User: A histidine on a loop of a Corynebacterium feruloyl esterase touches both interface helices of a 64-residue minibinder. These are the two chains.

Target esterase: MHLPKDYSPQQKWPVVLAFHGWKEQAEAIEDYTQLNAAQAIMVYPQGVEGAWAPAPYATTSGAEDVEFVTNIVDSVRATYAVDDSRIHAVGMSNGGGFAVYLSCQIPETFNSVASISAAYYDKIHESCADTGVGRLDIHGTNDPVVSYYGGKRHETGYRSVDEILKRDQVRNGCQPDVEAVRLSSTSLRMRWLGCDSPLVHIRIGGGSHVWPGGTYDHSEELPPGFATDAVLDFFGIPGRPAGTSDSADALN

Starting binder: MTREEIKKKTEEAAEKALKENPDEGLPKLASKTLFSLIASGVVDKDDGELQRWAFRIILKVLYR

In silico complex, binder last:
Amino acid sequence: MHLPKDYSPQQKWPVVLAFHGWKEQAEAIEDYTQLNAAQAIMVYPQGVEGAWAPAPYATTSGAEDVEFVTNIVDSVRATYAVDDSRIHAVGMSNGGGFAVYLSCQIPETFNSVASISAAYYDKIHESCADTGVGRLDIHGTNDPVVSYYGGKRHETGYRSVDEILKRDQVRNGCQPDVEAVRLSSTSLRMRWLGCDSPLVHIRIGGGSHVWPGGTYDHSEELPPGFATDAVLDFFGIPGRPAGTSDSADALN
Amino acid sequence: MTREEIKKKTEEAAEKALKENPDEGLPKLASKTLFSLIASGVVDKDDGELQRWAFRIILKVLYR
Repeated sequence: MHLPKDYSPQQKWPVVLAFHGWKEQAEAIEDYTQLNAAQAIMVYPQGVEGAWAPAPYATTSGAEDVEFVTNIVDSVRATYAVDDSRIHAVGMSNGGGFAVYLSCQIPETFNSVASISAAYYDKIHESCADTGVGRLDIHGTNDPVVSYYGGKRHETGYRSVDEILKRDQVRNGCQPDVEAVRLSSTSLRMRWLGCDSPLVHIRIGGGSHVWPGGTYDHSEELPPGFATDAVLDFFGIPGRPAGTSDSADALN
Repeated sequence: MTREEIKKKTEEAAEKALKENPDEGLPKLASKTLFSLIASGVVDKDDGELQRWAFRIILKVLYR
């Protein structure tokens, strides 16, 4: 767990849970995302045997992993000054699918969730609550591990980004209208309009199976911190200490 | 070297890296493997498209 540099119990703070990918230690996502710069209480949970249910290789049940997260959230609430309306989840790969699973199983806990290069195995949406939750999806179109266009891994099907966005559009009560803005030469942000809960997708043209702009991104030339900045912006969380938040930071 | 030869060496390097580093996070291991292939000259240091192509092969092996 990481407290924001200026933590004080005199104000209530947002909480972000960040879920690692398959075969990883929690320290990996802490390292390659640099999310600790956020003005939020950061939590990096460790999955049993480096995985999150309901992925086909997970050794836990969905219920076990959901209970684990609930216990973490309760512990943070009991220990620190938390703004209960600003609890968020984000994850990479297997952890991205798990963040979406959490939004399905315990939607009242989370304001919004973000999924990065995520595998949407069919069980991710099993018994999914109708309650909308803010949703950000970031995925590269040339991901060799988890295809943008769907596929099969470990004898298990997973949905395309397009299929998931259509599901999220219905769940979040969005109009069909989409605002598209180019964020870089290779990245396009799509924001659905008229939603009861927000829906955003960032398409990374030619992007691989990485945290875009993270420490180990070799697939595209994105600015450092690209996905981290997008996630924190979507959560409404400042990414840098006060006094360094102006537009000049994007140039340095 | 041909692309087929580079692919084979890249796959072998990724498999070796996985076996030798069972506790290392896969994103970091992929990066280390790519730089090892560049250092050995298997992947040309001045060819960005080849590097991205090799990196995708590494990821596919590590996450298999």

How does the binder sit?

Model: That histidine is the target's His218. Binder helix 2 lies against it and the target's Lys23, Glu24 and Tyr216, while helix 3 runs past Pro144, Val145 and His209. Every structure and binding effect here is computed, not measured. Each step is compared with the reference, the best design so far. Mutations are always in the binder.

User: What does L59A do?

Model: Computed binding goes down. Binder Leu59 rests on the target's Pro144 and His209, whereas alanine only grazes Pro144 and Val145. The shorter side chain probably leaves this patch underfilled.

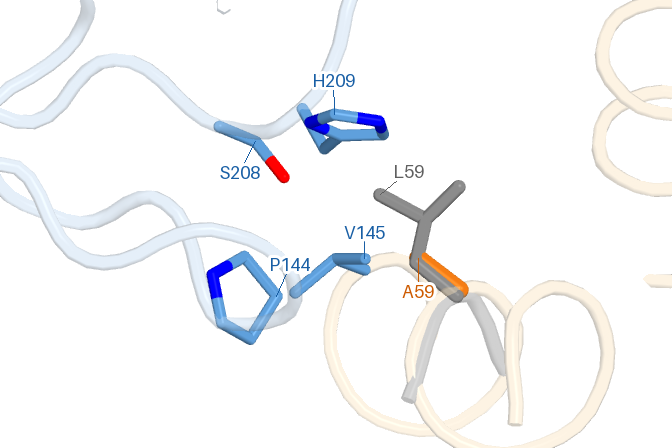
L59A near target Pro144 and His209, with the old side chain gray, the new one orange and target residues blue. Dashes in these pictures mark polar contacts in a single prediction; a bond that most other predictions lack is treated as absent in the text.

User: And G25V, in the loop before helix 2?

Model: That lowers predicted binding. Gly25 only brushes the target's Lys23 and Glu24. Valine reaches target Ala28, but binder Pro27 loses its packing on Glu24 and Tyr32, and binder Ser31 its packing on Tyr216. A branched, nonpolar group here seems to displace the helix.

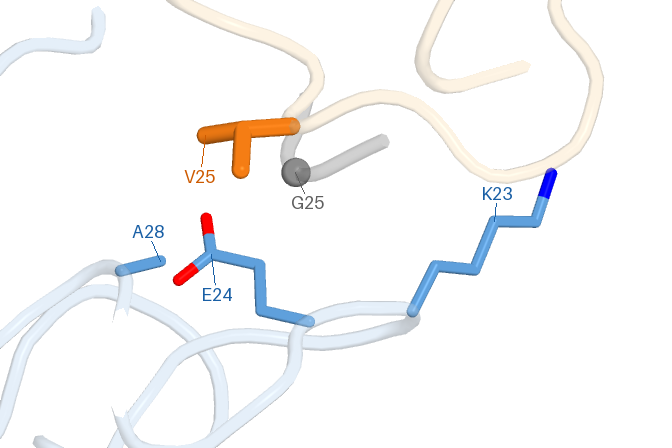
G25V beside target Lys23, Glu24 and Ala28.

User: What about Y63K?

Model: Computed binding falls sharply. Tyr63 lies against the target's Val145 and His209, and its backbone hydrogen-bonds to Arg153. With lysine the binder has no reliable placement, so new contacts cannot be read. A flexible, charged chain is plausibly a poor substitute for a ring, especially near an arginine.

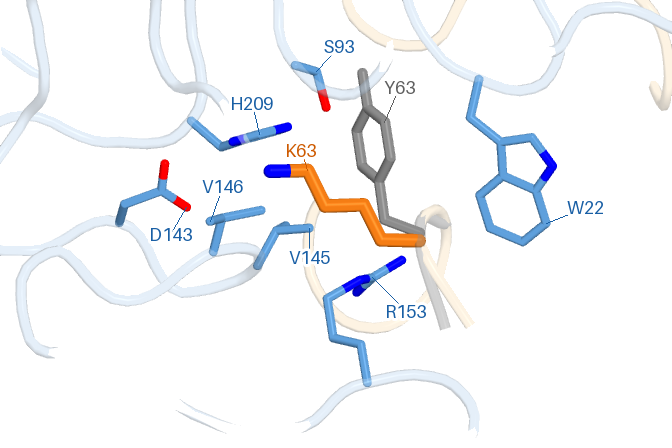
Y63K laid onto the earlier design's pose, near target Val145, Arg153 and His209.

User: And Y63F?

Model: Modelled binding goes down. Phenylalanine keeps the same packing and the backbone bond to target Arg153, so the contacts don't explain the loss. The hydroxyl may contribute something, and Tyr63 stays.

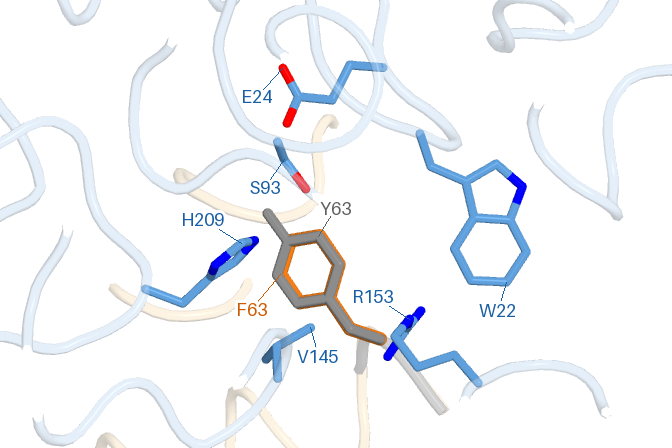
Y63F with target Val145, Arg153 and His209.

User: How does F55N fare?

Model: Computed binding holds about level. Phe55 covers the target's Val210 and His218, while asparagine just skims Ser208. Binder Leu34 and Leu59 lose His218 and His209 respectively, but binder Arg56 gains hydrogen bonds to target Asn142, and binder Lys60 meets Pro144. These changes may cancel out. The reference keeps Phe55.

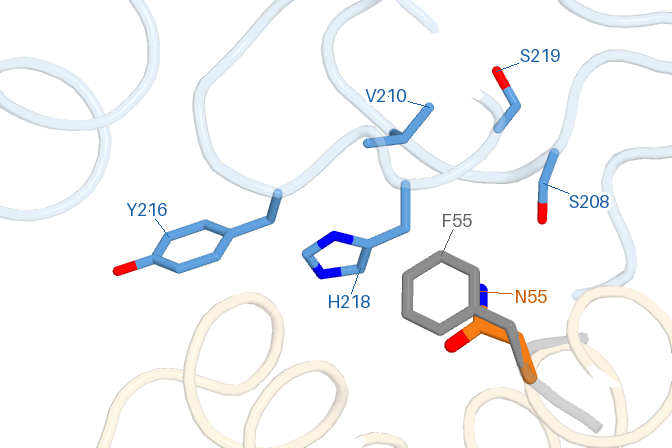
F55N near target Ser208, Val210 and His218.

User: What happens with K28V?

Model: Predicted binding goes up, and this becomes the reference. Like lysine, valine packs against the target's Tyr216, and a compact nonpolar group may suit that ring better. Elsewhere, binder Leu26 gains a backbone-to-backbone hydrogen bond with target Lys23, and binder Lys60 settles on Pro144.

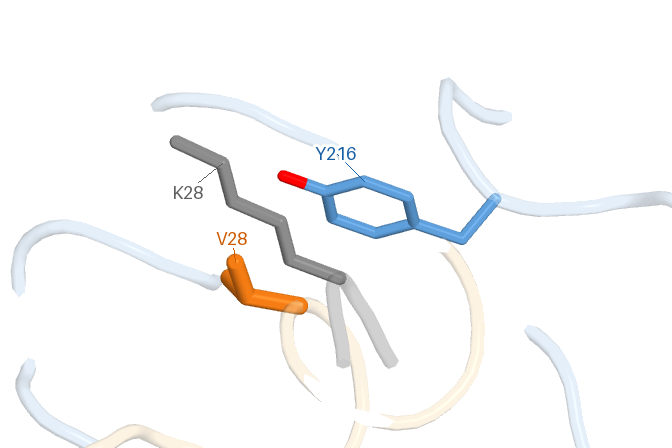
K28V against target Tyr216.

User: What about L59F?

Model: There is a large drop in computed binding. Leu59 sits on target Pro144 in the reference, and with phenylalanine no dependable pose emerges. Since alanine also does worse, this spot seems to need a side chain of about leucine's size.

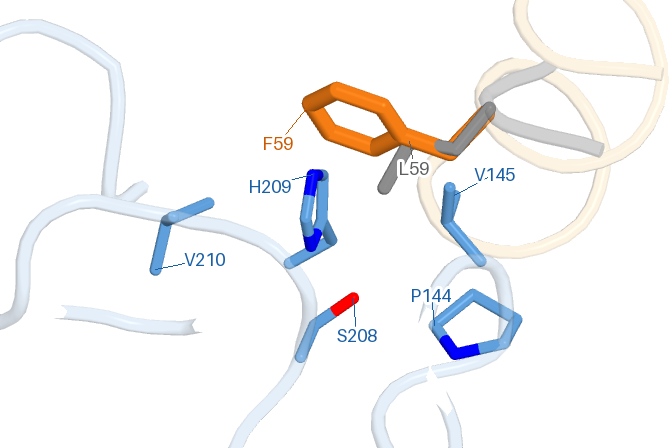
L59F among target Pro144, Val145 and His209.

User: And L26Q?

Model: Modelled binding goes down steeply. Glutamine still touches the target's Lys23 but loses leucine's backbone bond to it. Binder Leu59 and Lys60 also come off Pro144, although binder Tyr63 gains a hydrogen bond to target Glu24. Leucine's nonpolar fit against the lysine's carbon chain may help position the whole binder.

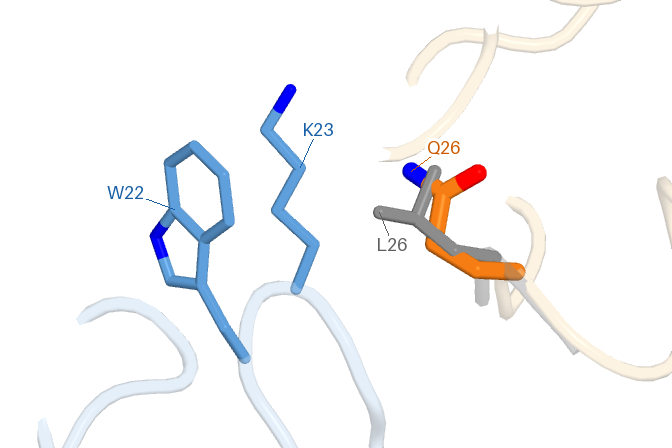
L26Q beside target Trp22 and Lys23.

User: What does R56A do?

Model: It raises computed binding, giving a new reference, K28V/R56A. Arginine lies against the target's Asn142 and Pro144, and alanine keeps only Pro144. A methyl group may be all this spot needs, without the cost of immobilizing a long, charged chain.

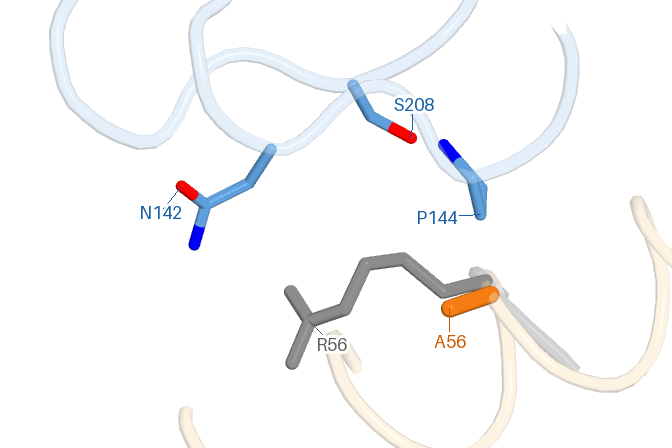
R56A near target Asn142 and Pro144.

User: And A56F at the same position?

Model: Predicted binding goes down. Phenylalanine keeps target Pro144 and restores the contact with Asn142, so touching more of the target is not enough. Its bulk probably fits poorly against this loop.

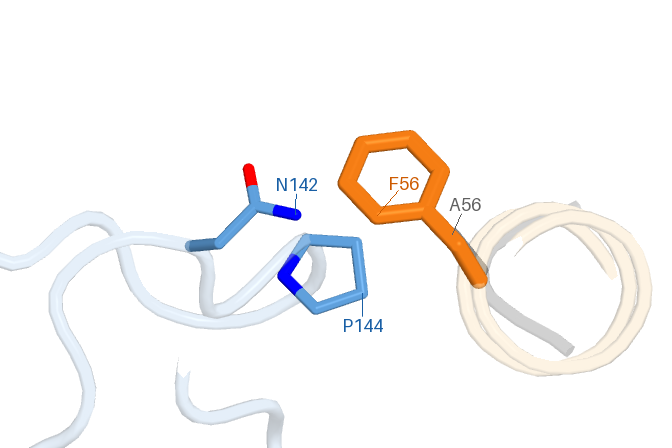
A56F against target Asn142 and Pro144.

User: What about P27Y?

Model: Computed binding barely moves, and Pro27 stays. Proline rests on the target's Glu24 and Tyr216. Tyrosine packs against Tyr32, Met92, Val210 and Tyr216, hydrogen-bonds to the backbone of Trp211, and bonds to Glu24 through its own backbone. Neighboring binder Leu26 gains contacts too. Losing proline's rigidity at the start of the helix might offset all this.

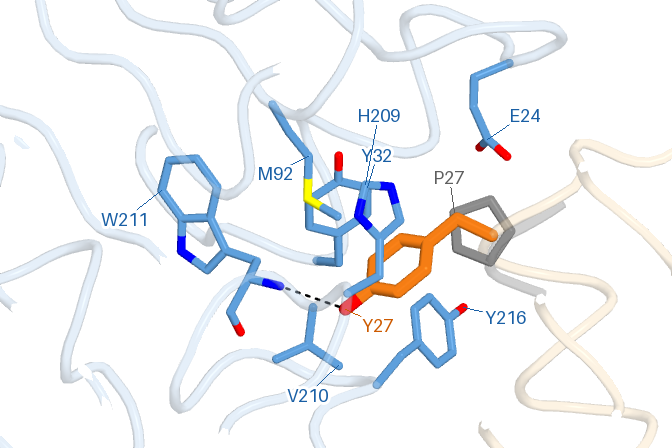
P27Y among target Glu24, Tyr32, Met92, Val210, Trp211 and Tyr216.

User: How does A56L do?

Model: It reduces modelled binding. Leucine touches target Pro144 just as alanine does, with no new partner. Arginine, phenylalanine and leucine all trail alanine, which suggests that small size is what matters.

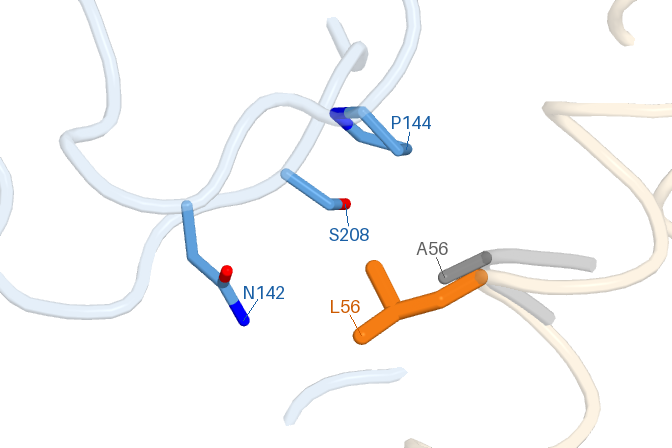
A56L near target Asn142, Pro144 and Ser208.

User: And P27M?

Model: Predicted binding is about the same, so the reference stands. Methionine keeps the target's Tyr216, reaches His209 and replaces packing on Glu24 with a hydrogen bond from its backbone, which proline's nitrogen cannot donate. Meanwhile binder Ser31 loses its packing on His218. Position 27 appears to accept larger residues without rewarding them.

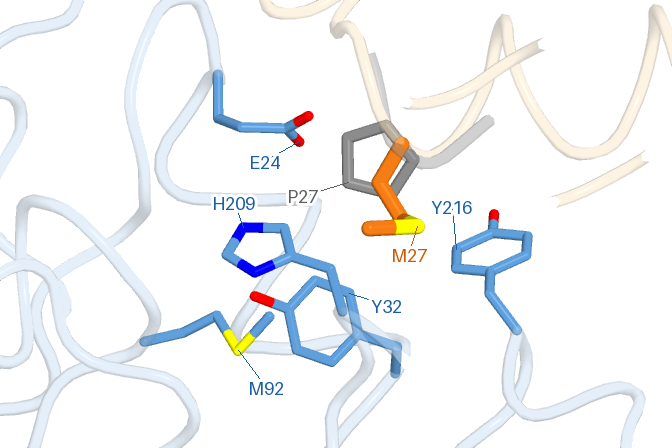
P27M with target Glu24, His209 and Tyr216.

User: What happens with S31V?

Model: Computed binding goes far down. Ser31 nestles against the target's Tyr216 and His218 and hydrogen-bonds to the histidine. Valine has no hydroxyl and keeps only Tyr216, and the backbone bond between binder Leu26 and target Lys23 disappears as well. A small polar partner for His218 looks important.

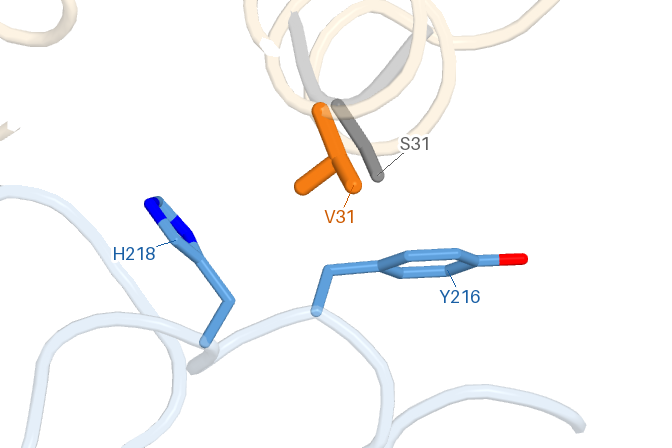
S31V beside target Tyr216 and His218.

User: What about L26Y?

Model: Modelled binding declines. Tyrosine keeps both the packing and the backbone bond with target Lys23 and adds Trp22, while binder Arg52 gains a salt bridge to target Glu221. These contacts don't account for the loss, but leucine outperforms both glutamine and tyrosine.

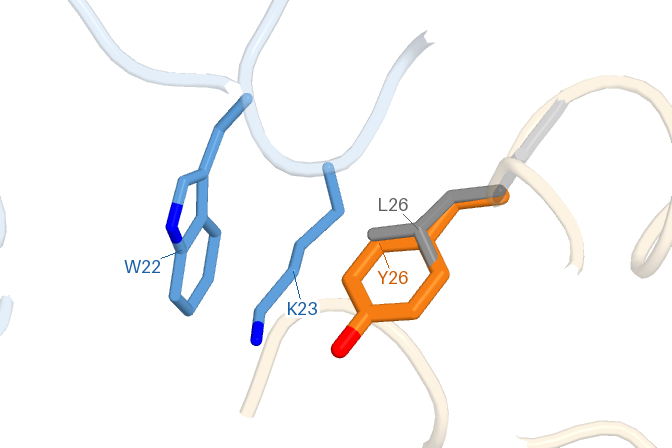
L26Y against target Trp22 and Lys23.

User: And G25S?

Model: Computed binding goes up, and the mutation joins the reference. Where glycine makes only glancing contact, serine packs on the target's Glu24 and hydrogen-bonds to the backbone of Gln25. The backbone of binder Asp23 also bonds to Gln25. Unlike valine, a small polar residue seems to fasten the two loops together.

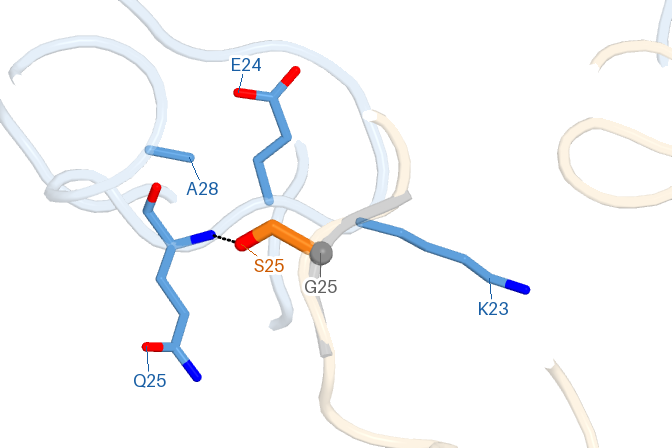
G25S with target Lys23, Glu24 and Gln25.

User: What does K60M do?

Model: Predicted binding is essentially unchanged, and Lys60 stays. Both side chains lie on target Pro144, which suggests that the contact depends on their nonpolar stretch more than on charge.

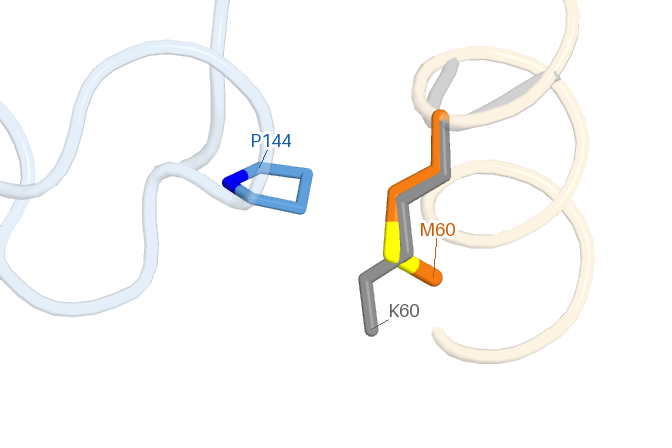
K60M on target Pro144.

User: Which design is best overall?

Model: G25S/K28V/R56A, whose computed binding is far above the start's and whose interface is predicted with confidence.

Final binder: MTREEIKKKTEEAAEKALKENPDESLPVLASKTLFSLIASGVVDKDDGELQRWAFAIILKVLYR

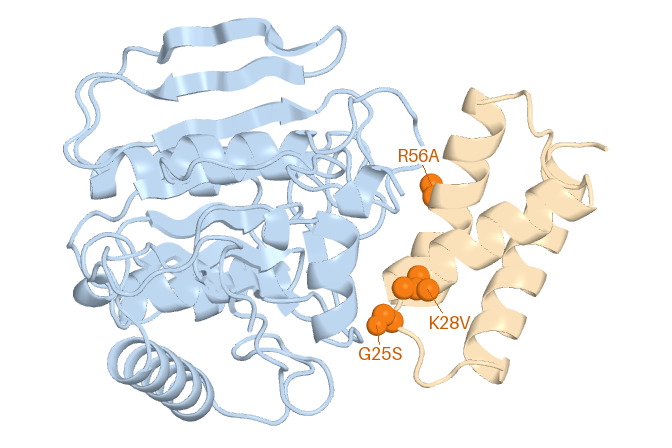
The final complex, with the target pale blue, the binder pale orange and side chains that differ from the start as orange spheres.

User: So what does this target want from a binder?

Model: Around helix 2, the predictions favor Ser31 hydrogen-bonded to target His218, a compact valine at 28 against Tyr216, Leu26 on Lys23, and a small polar serine at 25 reaching Gln25. On helix 3, they favor alanine at 56 and leucine at 59 against target Pro144, with Tyr63 on Val145 and His209. Binder positions 27, 55 and 60 tolerate the replacements tried.

The predictions argue most strongly against valine at 31, glutamine at 26, phenylalanine at 59 and lysine at 63. They also disfavor valine at 25, tyrosine at 26, bulk at 56, alanine at 59 and phenylalanine at 63. Extra contacts alone do not reliably raise computed binding, so each side chain should match the size and polarity of its spot.